# Mutating a nanobody against a DUF3127 domain-containing protein

The target was a DUF3127 domain-containing protein, or possibly one domain of it.

Target sequence: MEIKGRISWVGEIQETGKENRVSFEVTELEGTYPNSLVLDIYGNEKVENFFKFNMIEDEVSVEYNSRVFTTADGRKFNNLSSWKITK

Starting nanobody: QVQLQESGGGLVMTGGSLRLSCAVSGRISNNYAMAWFRQAPGKEREFVSGMFLAFGSTYSADSVKDRFTISRDKTKNTVYLQMNSLKPEDTAVYYCAAVDLSSGLRVGEVRAVSYWGQGTQVTVSS

Folding the sequences together gives this model.
């Protein structure tokens, strides 16, 4: 799956035991109500590369995977994982 | 709140080595990178080498990546830049920097730096 837009927000690095995670928001550039997604990056190398090459307000194309997690009490939420960011 | 103090600059011959130190006073969170920047006469300040505090991995500008090594001694709260195979073009004032990753700016951006050291002069003679 792919979203094209500007990086509109960058979260803090979260330590998840043995590897780091960061979240970022992409907001589409066009439309009265632009679509937006919060996407996760997992892994120290990917997090490092994110901060080396990207910043807020960069126009990007982001390829991501979506998976549904179901909690023990049956709640469902989407986890969106970024695997490629291009300009 | 945070102060950075560089030392170890000086005059060195081409092909020589030098180690810079950056003493860190105060606390810096894991949402920072520690970095070295440099400024040659008549040029803008440029990124040299950095280290992500959260996981200790390092990154360097292409022009120095096989010659310069950043490291950290957590017990002394000190960051080092080992400079080997020095060239005249490495002549510059070298600055220690704390880079705020939560700024949303690239780690090589001068604007992402929250704390600067005063700088130390490195001069490489031919």
């Amino acid at each position: 799956m792919e979203i094209k837009g500007r990086i509109s927000w960058v979260g803090e690095i979260q330590e998840t035991g043995k590897e780091n995670r960061v979240s970022f928001e992409v907001t589409e550039l066009e439309g009265t109500y632009p679509n937006s997604l919060v996407l996760d990056i997992y892994g120290n190398e990917k997090v490092e590369n994110f901060f080396k090459f990207n910043m807020i307000e960069d126009e990007v194309s982001v390829e991501y995977n979506s998976r549904v997690f179901t909690t023990a009490d049956g709640r469902k939420f989407n986890n969106l994982s970024s695997w490629k960011i291009t300009k | 709140q945070v102060q950075l103090q560089e030392s170890g600059g000086g005059l060195v011959m081409t092909g020589g080595s030098l180690r810079l130190s950056c003493a860190v006073s105060g606390r810096i969170s894991n949402n920072y990178a520690m970095a070295w920047f440099r400024q040659a006469p008549g040029k803008e300040r440029e990124f040299v080498s950095g280290m992500f505090l959260a996981f200790g991995s390092t990154y360097s500008a292409d022009s120095v990546k096989d010659r310069f090594t950043i490291s950290r001694d957590k017990t002394k709260n000190t960051v080092y830049l080992q400079m080997n195979s020095l060239k005249p073009e490495d002549t510059a004032v070298y600055y220690c920097a704390a880079v705020d990753l939560s700024s949303g700016l690239r780690v090589g951006e001068v604007r992402a730096v929250s704390y600067w050291g005063q700088g130390t002069q490195v001069t490489v003679s031919s």

The target site combined a helix bearing Asn44, Val47, Glu48, Phe51 and Lys52 with nearby loops and strands, including Glu12, Ile13, Met55, Ile56 and Asp58. It thus mixed hydrophobic surface with charged groups. Numbering is sequential along each chain and follows no antibody scheme.

All structures and outcomes were computed rather than measured, with each mutation's effect inferred from the predicted interface. Each variant was made from the working design, the best sequence up to that point.

## Arg106Ile

Binder Arg106, in CDR3, lay against target Lys52, Phe53, Asn54 and Met55. It hydrogen-bonded to the Phe53 backbone and formed a salt bridge with Asp58, although the target's positive Lys87 was nearby. Arg106Ile was disfavored by the calculation. No reliable pose emerged, plausibly because isoleucine lacks arginine's reach, charge and side-chain hydrogen-bond donors.

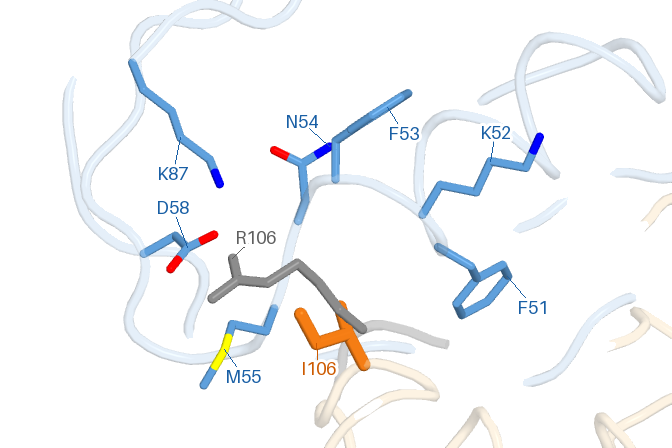
Arg106Ile, with the old side chain gray, the new one orange, and target residues, including Phe53 and Asp58, blue. The close-ups each come from a single predicted structure, whose polar contacts are dashed; the text counts only contacts that most of the models share.

## Ala54Asn and Val107Glu

Binder Ala54, in CDR2, only grazed target Glu15 and Asn20. Val107, in CDR3, rested on target Phe51 and Lys52 and paired its backbone with that of Phe51. The calculation disfavored Ala54Asn with Val107Glu and left the binder's placement uncertain. A carboxylate beside an aromatic ring may have been costly, but neither mutation was tested alone.

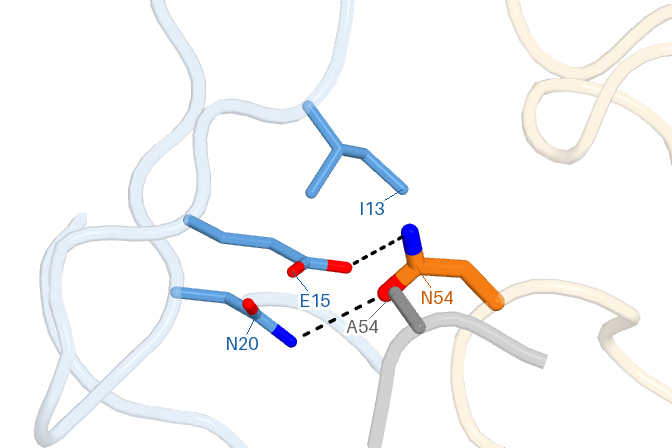
Ala54Asn beside target Ile13, Glu15 and Asn20.

## Arg106Phe

Arg106Phe put an aromatic ring in place of the binder arginine that paired with target Asp58. It was disfavored, and the complex could not be modelled with confidence. Since both hydrophobic replacements fared poorly, arginine's polar interactions probably mattered beyond its bulk.

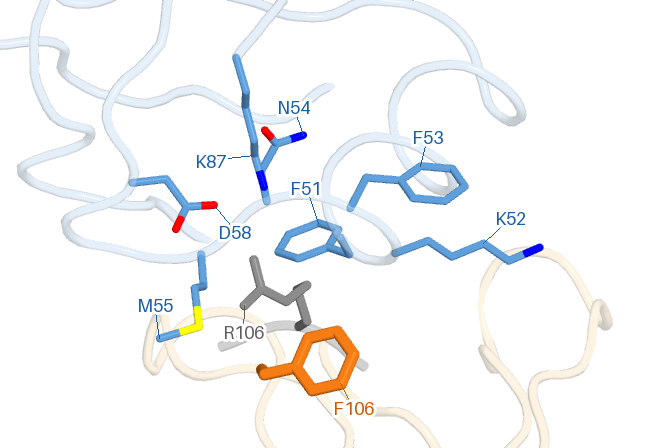
Arg106Phe near target Lys52, Phe53, Met55 and Asp58.

## Asn30Leu and Phe55Ile

Asn30, in CDR1, hydrogen-bonded to target Glu15, while Phe55, in CDR2, covered target Asn20, Asn44, Val47 and Glu48. The combination of Asn30Leu and Phe55Ile was disfavored by the calculation. There was no dependable pose to inspect. Leucine cannot make asparagine's side-chain hydrogen bond, which offers one possible explanation.

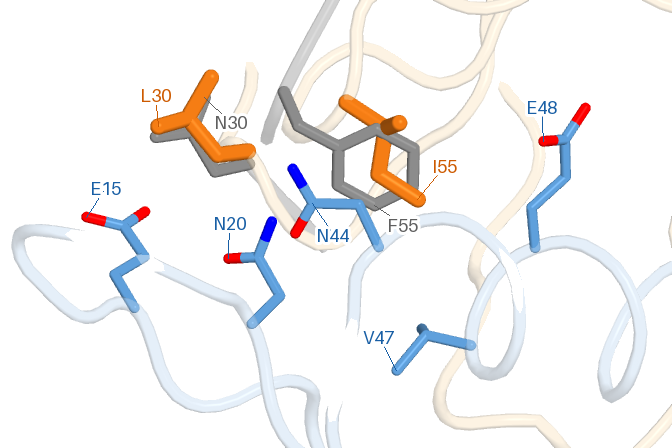
Phe55Ile and Asn30Leu with target Glu15, Asn20, Asn44, Val47 and Glu48.

## Phe55Ile and Asp100Tyr

This variant paired Phe55Ile, at the target helix, with Asp100Tyr in CDR3, where the aspartate had no consistent partner. The calculation strongly favored it, and it became the working design.

Binder Tyr100 hydrogen-bonded to target Glu12, and Ile55 sat against target Asn44, Glu45 and Glu48. The backbones of binder Ala54, Ile55 and Ser57 now bonded to Glu48, although binder Arg106 lost some packing. The smaller isoleucine may have let CDR2 settle closer, while tyrosine replaced a negative charge with a donor suited to an acidic neighbor. This variant could not separate those contributions.

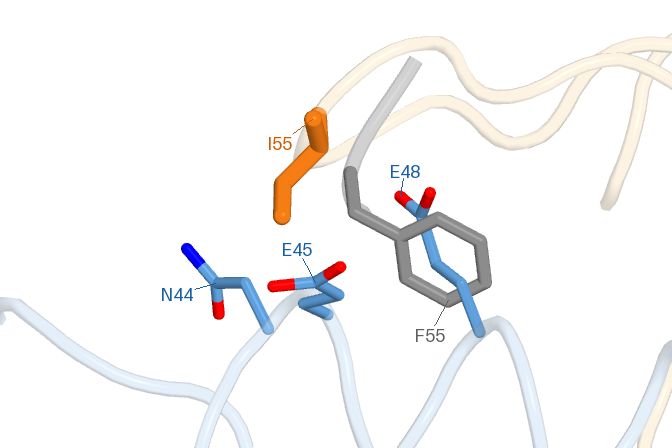
Phe55Ile by target Asn44, Glu45 and Glu48, with the old binder laid onto the new pose.

## Asn30Ser and Phe52His

Binder Asn30 now contacted target Glu15 and hydrogen-bonded to Asn20, while Phe52, in CDR2, lay across target Glu48, Phe51 and Lys52. Asn30Ser with Phe52His was strongly disfavored and gave no trustworthy pose. Serine may have been too short, or histidine too polar for the surface around Phe51.

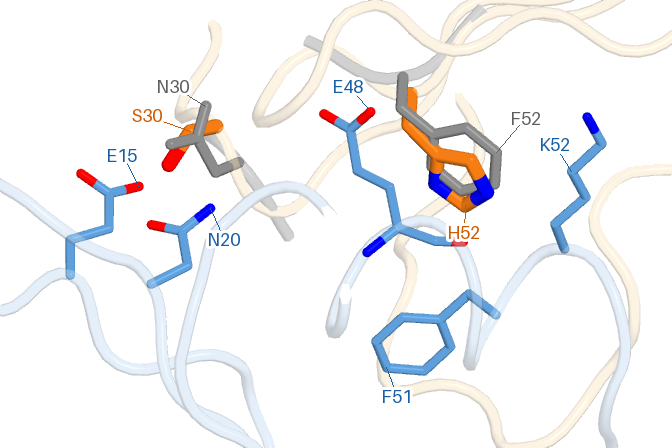
Asn30Ser and Phe52His laid onto the earlier design's pose, near target Glu15, Asn20, Glu48, Phe51 and Lys52.

## Arg27Ser and Ile55Gln

Arg27, in CDR1, made no lasting target contact, whereas binder Ile55 met target Asn44, Glu45 and Glu48. The calculation disfavored Arg27Ser with Ile55Gln. Gln55 kept only the Asn44 contact, and the CDR2 backbone bonds to Glu48 disappeared. That loss probably outweighed the contacts regained by binder Arg106 and Val107.

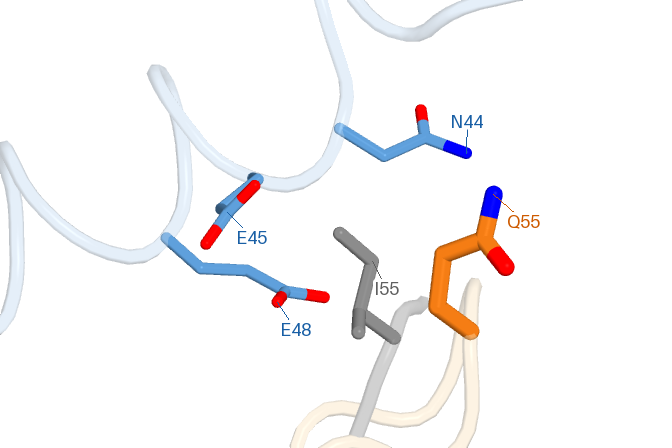
Ile55Gln beside target Asn44, Glu45 and Glu48.

## Ser102Ala

Ser102, in CDR3, hydrogen-bonded to the backbone of target Gly11 and touched Glu12. Ser102Ala was favored by the calculation and carried forward.

Alanine kept the Glu12 contact. Binder Ser57 gained packing against target Glu48, while binder Leu101 and Val107 lost packing against target Ile13 and Phe51, respectively. These contacts do not clearly explain the gain. A hydroxyl must shed water to enter an interface, and its hydrogen bond may not have repaid that cost.

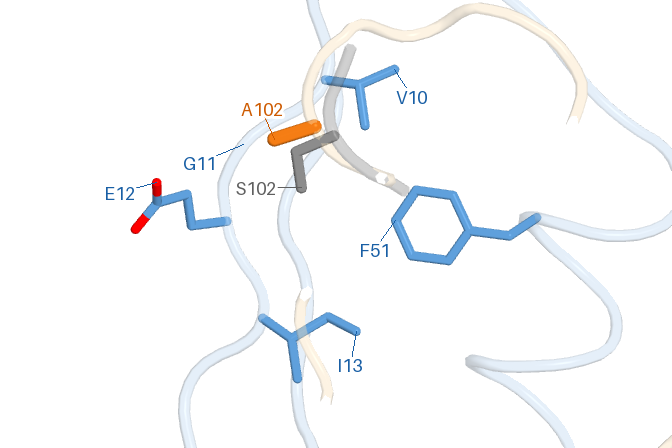
Ser102Ala near target Gly11, Glu12 and Ile13.

## Leu53Trp and Ile55Tyr

Leu53Trp and Ile55Tyr enlarged two CDR2 residues: the leucine had just brushed target Glu48, and the isoleucine had rested on the helix. The variant was strongly disfavored. Trp53 found no steady partner. Tyr55 touched target Asn20 and hydrogen-bonded to Asn44, but the loop's backbone bonds to Glu48 were lost, suggesting that the pair unseated CDR2.

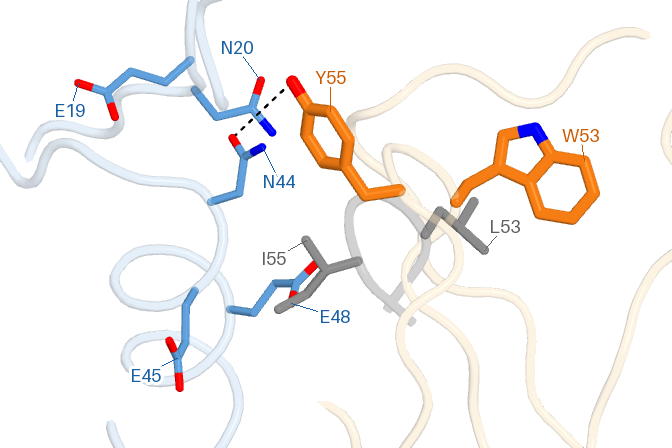
Ile55Tyr and Leu53Trp near target Asn20, Asn44 and Glu48.

## Gly104Met and Leu105Ile

In CDR3, Gly104 shared a backbone hydrogen bond with target Ile56, and Leu105 skimmed target Met55. The calculation strongly disfavored Gly104Met with Leu105Ile.

Met104 kept the backbone bond and added packing against target Trp9, Val10 and Ile56, while Ile105 remained peripheral. However, binder Ser57 and Thr58 lost backbone bonds to target Glu48 and Lys52, respectively. Losing a flexible glycine or adding a β-branched residue may have shifted the binder at CDR2's expense.

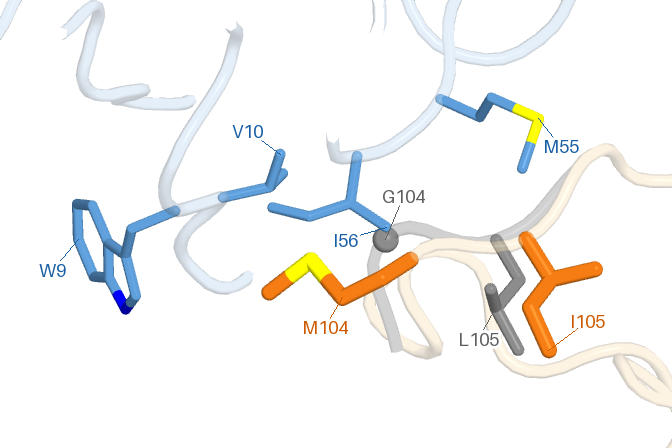
Gly104Met and Leu105Ile with target Trp9, Val10, Met55 and Ile56.

## Asn31Asp and Ala102Leu

Asn31, in CDR1, touched target Glu12 and Ile13 and bonded to the Ile13 backbone. Binder Ala102 also touched Glu12. Asn31Asp with Ala102Leu was strongly disfavored, leaving no reliable arrangement of the chains. Aspartate lacks the amide donor and could repel Glu12, while leucine may have crowded the same loop.

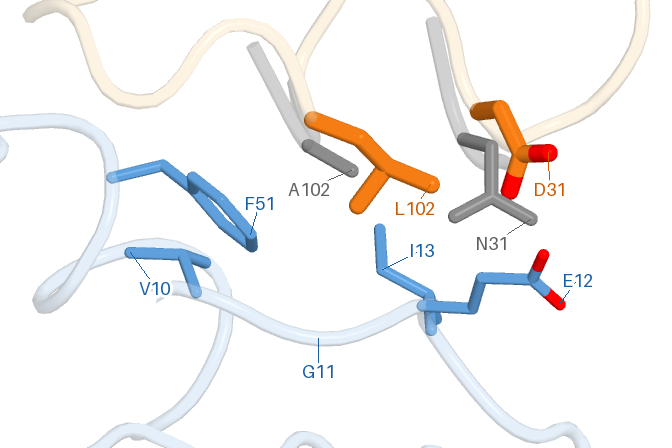
Ala102Leu and Asn31Asp near target Gly11, Glu12 and Ile13.

## Phe52Met and Ile55Lys

Binder Phe52 and Ile55 both leaned on target Glu48, with Phe52 also reaching Phe51 and Lys52. The calculation strongly disfavored Phe52Met with Ile55Lys and could not place the binder confidently. Lysine might seem suited to the nearby glutamates, but two flexible chains may have supported the loop less well than the more rigid originals.

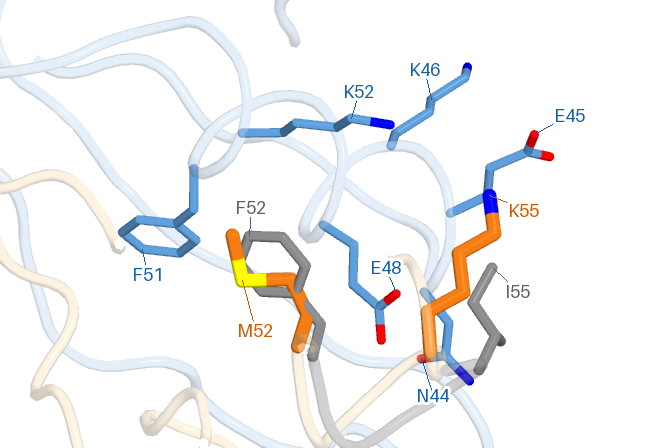
Ile55Lys and Phe52Met laid onto the earlier design's pose, near target Glu45, Glu48 and Phe51.

## Ala33Phe and Leu105Gly

Ala33, in CDR1, had no persistent target contact, and binder Leu105 made only glancing contact with target Met55. Ala33Phe with Leu105Gly was favored, and both entered the working design.

Neither new residue engaged the target much. Instead, binder Arg106 regained packing against target Lys52 and Phe53, and binder Ala54 reached target Ile13 while losing its bond to Glu48. The benefit was probably indirect, perhaps through loop shape, and could not be assigned to either mutation.

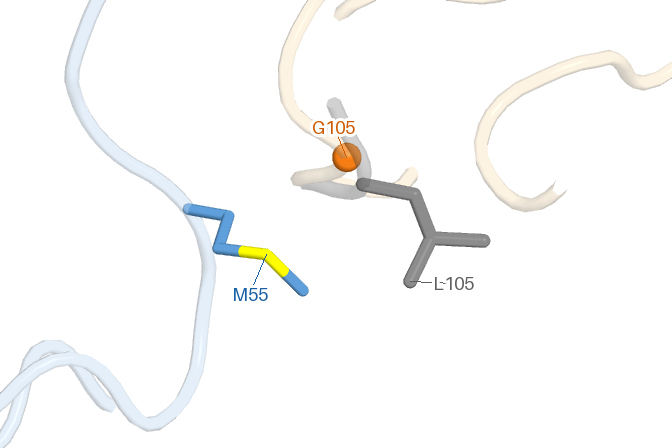
Leu105Gly beside target Met55.

## Ile55Phe

Binder Ile55 now contacted target Asn44, Val47 and Glu48, and Ile55Phe restored the starting residue. The calculation was essentially indifferent, so isoleucine stayed. The ring kept those contacts and added target Ile13 and Asn20. Either hydrophobic residue apparently served in this setting, and extra contacts did not guarantee improvement.

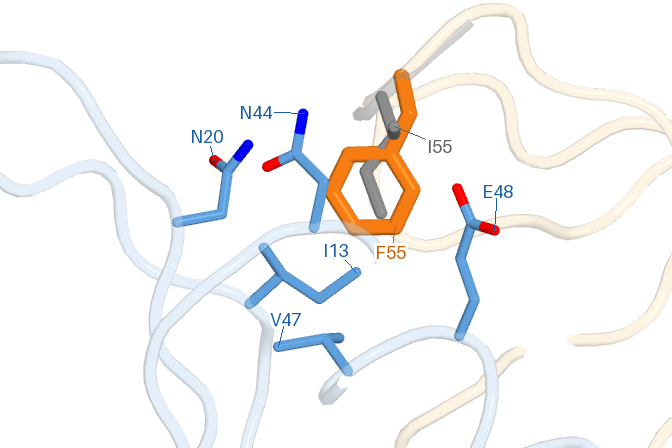
Ile55Phe with target Ile13, Asn20, Asn44, Val47 and Glu48.

## Ile55Phe and Ala102Ser

The same mutation at the target helix was joined by Ala102Ser, where the binder's alanine had touched target Glu12. This pair was disfavored. Phe55 made the same contacts as before, and Ser102 bonded to the backbone of target Gly11 and Glu12. Because Ile55Phe alone was neutral, serine was the likely cause, consistent with the earlier preference for alanine.

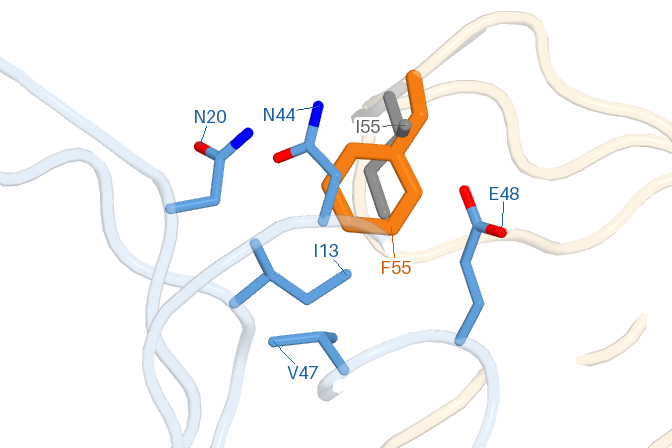
Ile55Phe in this variant, among target Ile13, Asn20, Asn44, Val47 and Glu48.

## Asn31Thr and Ile55Phe

Binder Asn31 touched target Glu12 and bonded to the Ile13 backbone, while binder Ile55 lay on the helix. Asn31Thr with Ile55Phe was neither favored nor disfavored, and the working design stood. Thr31 reproduced asparagine's interactions, and Phe55 kept the helix contacts while adding target Asn20. A small, neutral donor seemed sufficient at binder position 31.

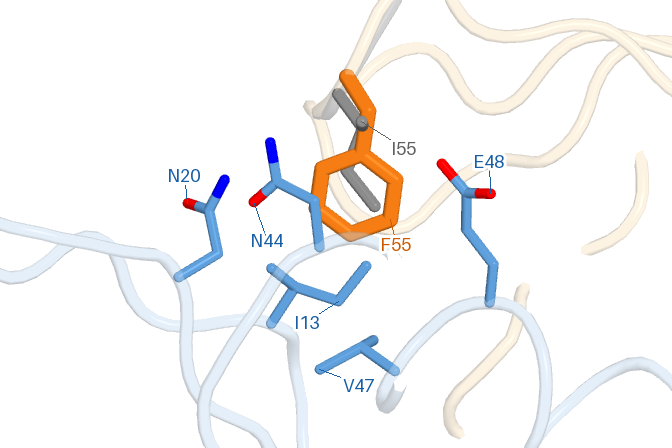
Ile55Phe shown against target Ile13, Asn20, Asn44, Val47 and Glu48.

## What the target wants from a binder

The best design carried Ala33Phe, Phe55Ile, Asp100Tyr, Ser102Ala and Leu105Gly. The calculation strongly favored it over the start, and its interface was predicted with confidence.

Final sequence: QVQLQESGGGLVMTGGSLRLSCAVSGRISNNYFMAWFRQAPGKEREFVSGMFLAIGSTYSADSVKDRFTISRDKTKNTVYLQMNSLKPEDTAVYYCAAVYLASGGRVGEVRAVSYWGQGTQVTVSS

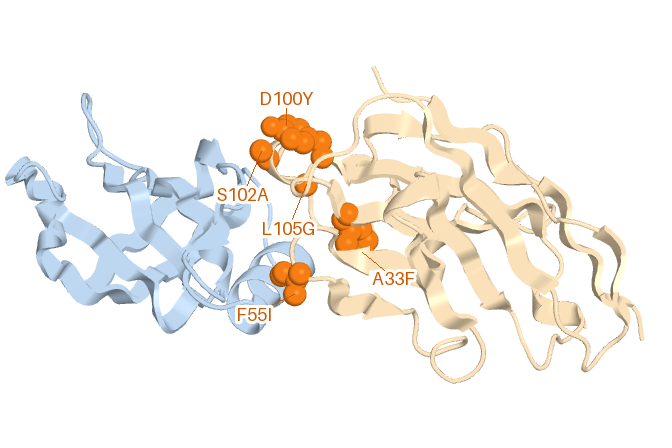
The final complex, with the target pale blue, the binder pale orange and side chains that differ from the start as orange spheres.

Along the target helix, the predictions favored hydrophobic cover: binder Phe52, Leu101 and Val107 around target Phe51, and isoleucine or phenylalanine at binder position 55, with Ser57 hydrogen-bonding to target Glu48. Near target Glu12 and Ile13, they favored uncharged binder residues: asparagine or threonine at 31, tyrosine at 100 and alanine at 102. The preferred CDR3 also kept Arg106 for target Asp58 and Gly104 for backbone pairing with target Ile56.

The clearest things to avoid in the binder were hydrophobic replacements for Arg106 and serine at 102. Paired mutations argued less directly against acidic residues at 31 or 107, glutamine, lysine or tyrosine at 55, bulk at 102 or 104, and replacing Asn30 or Phe52.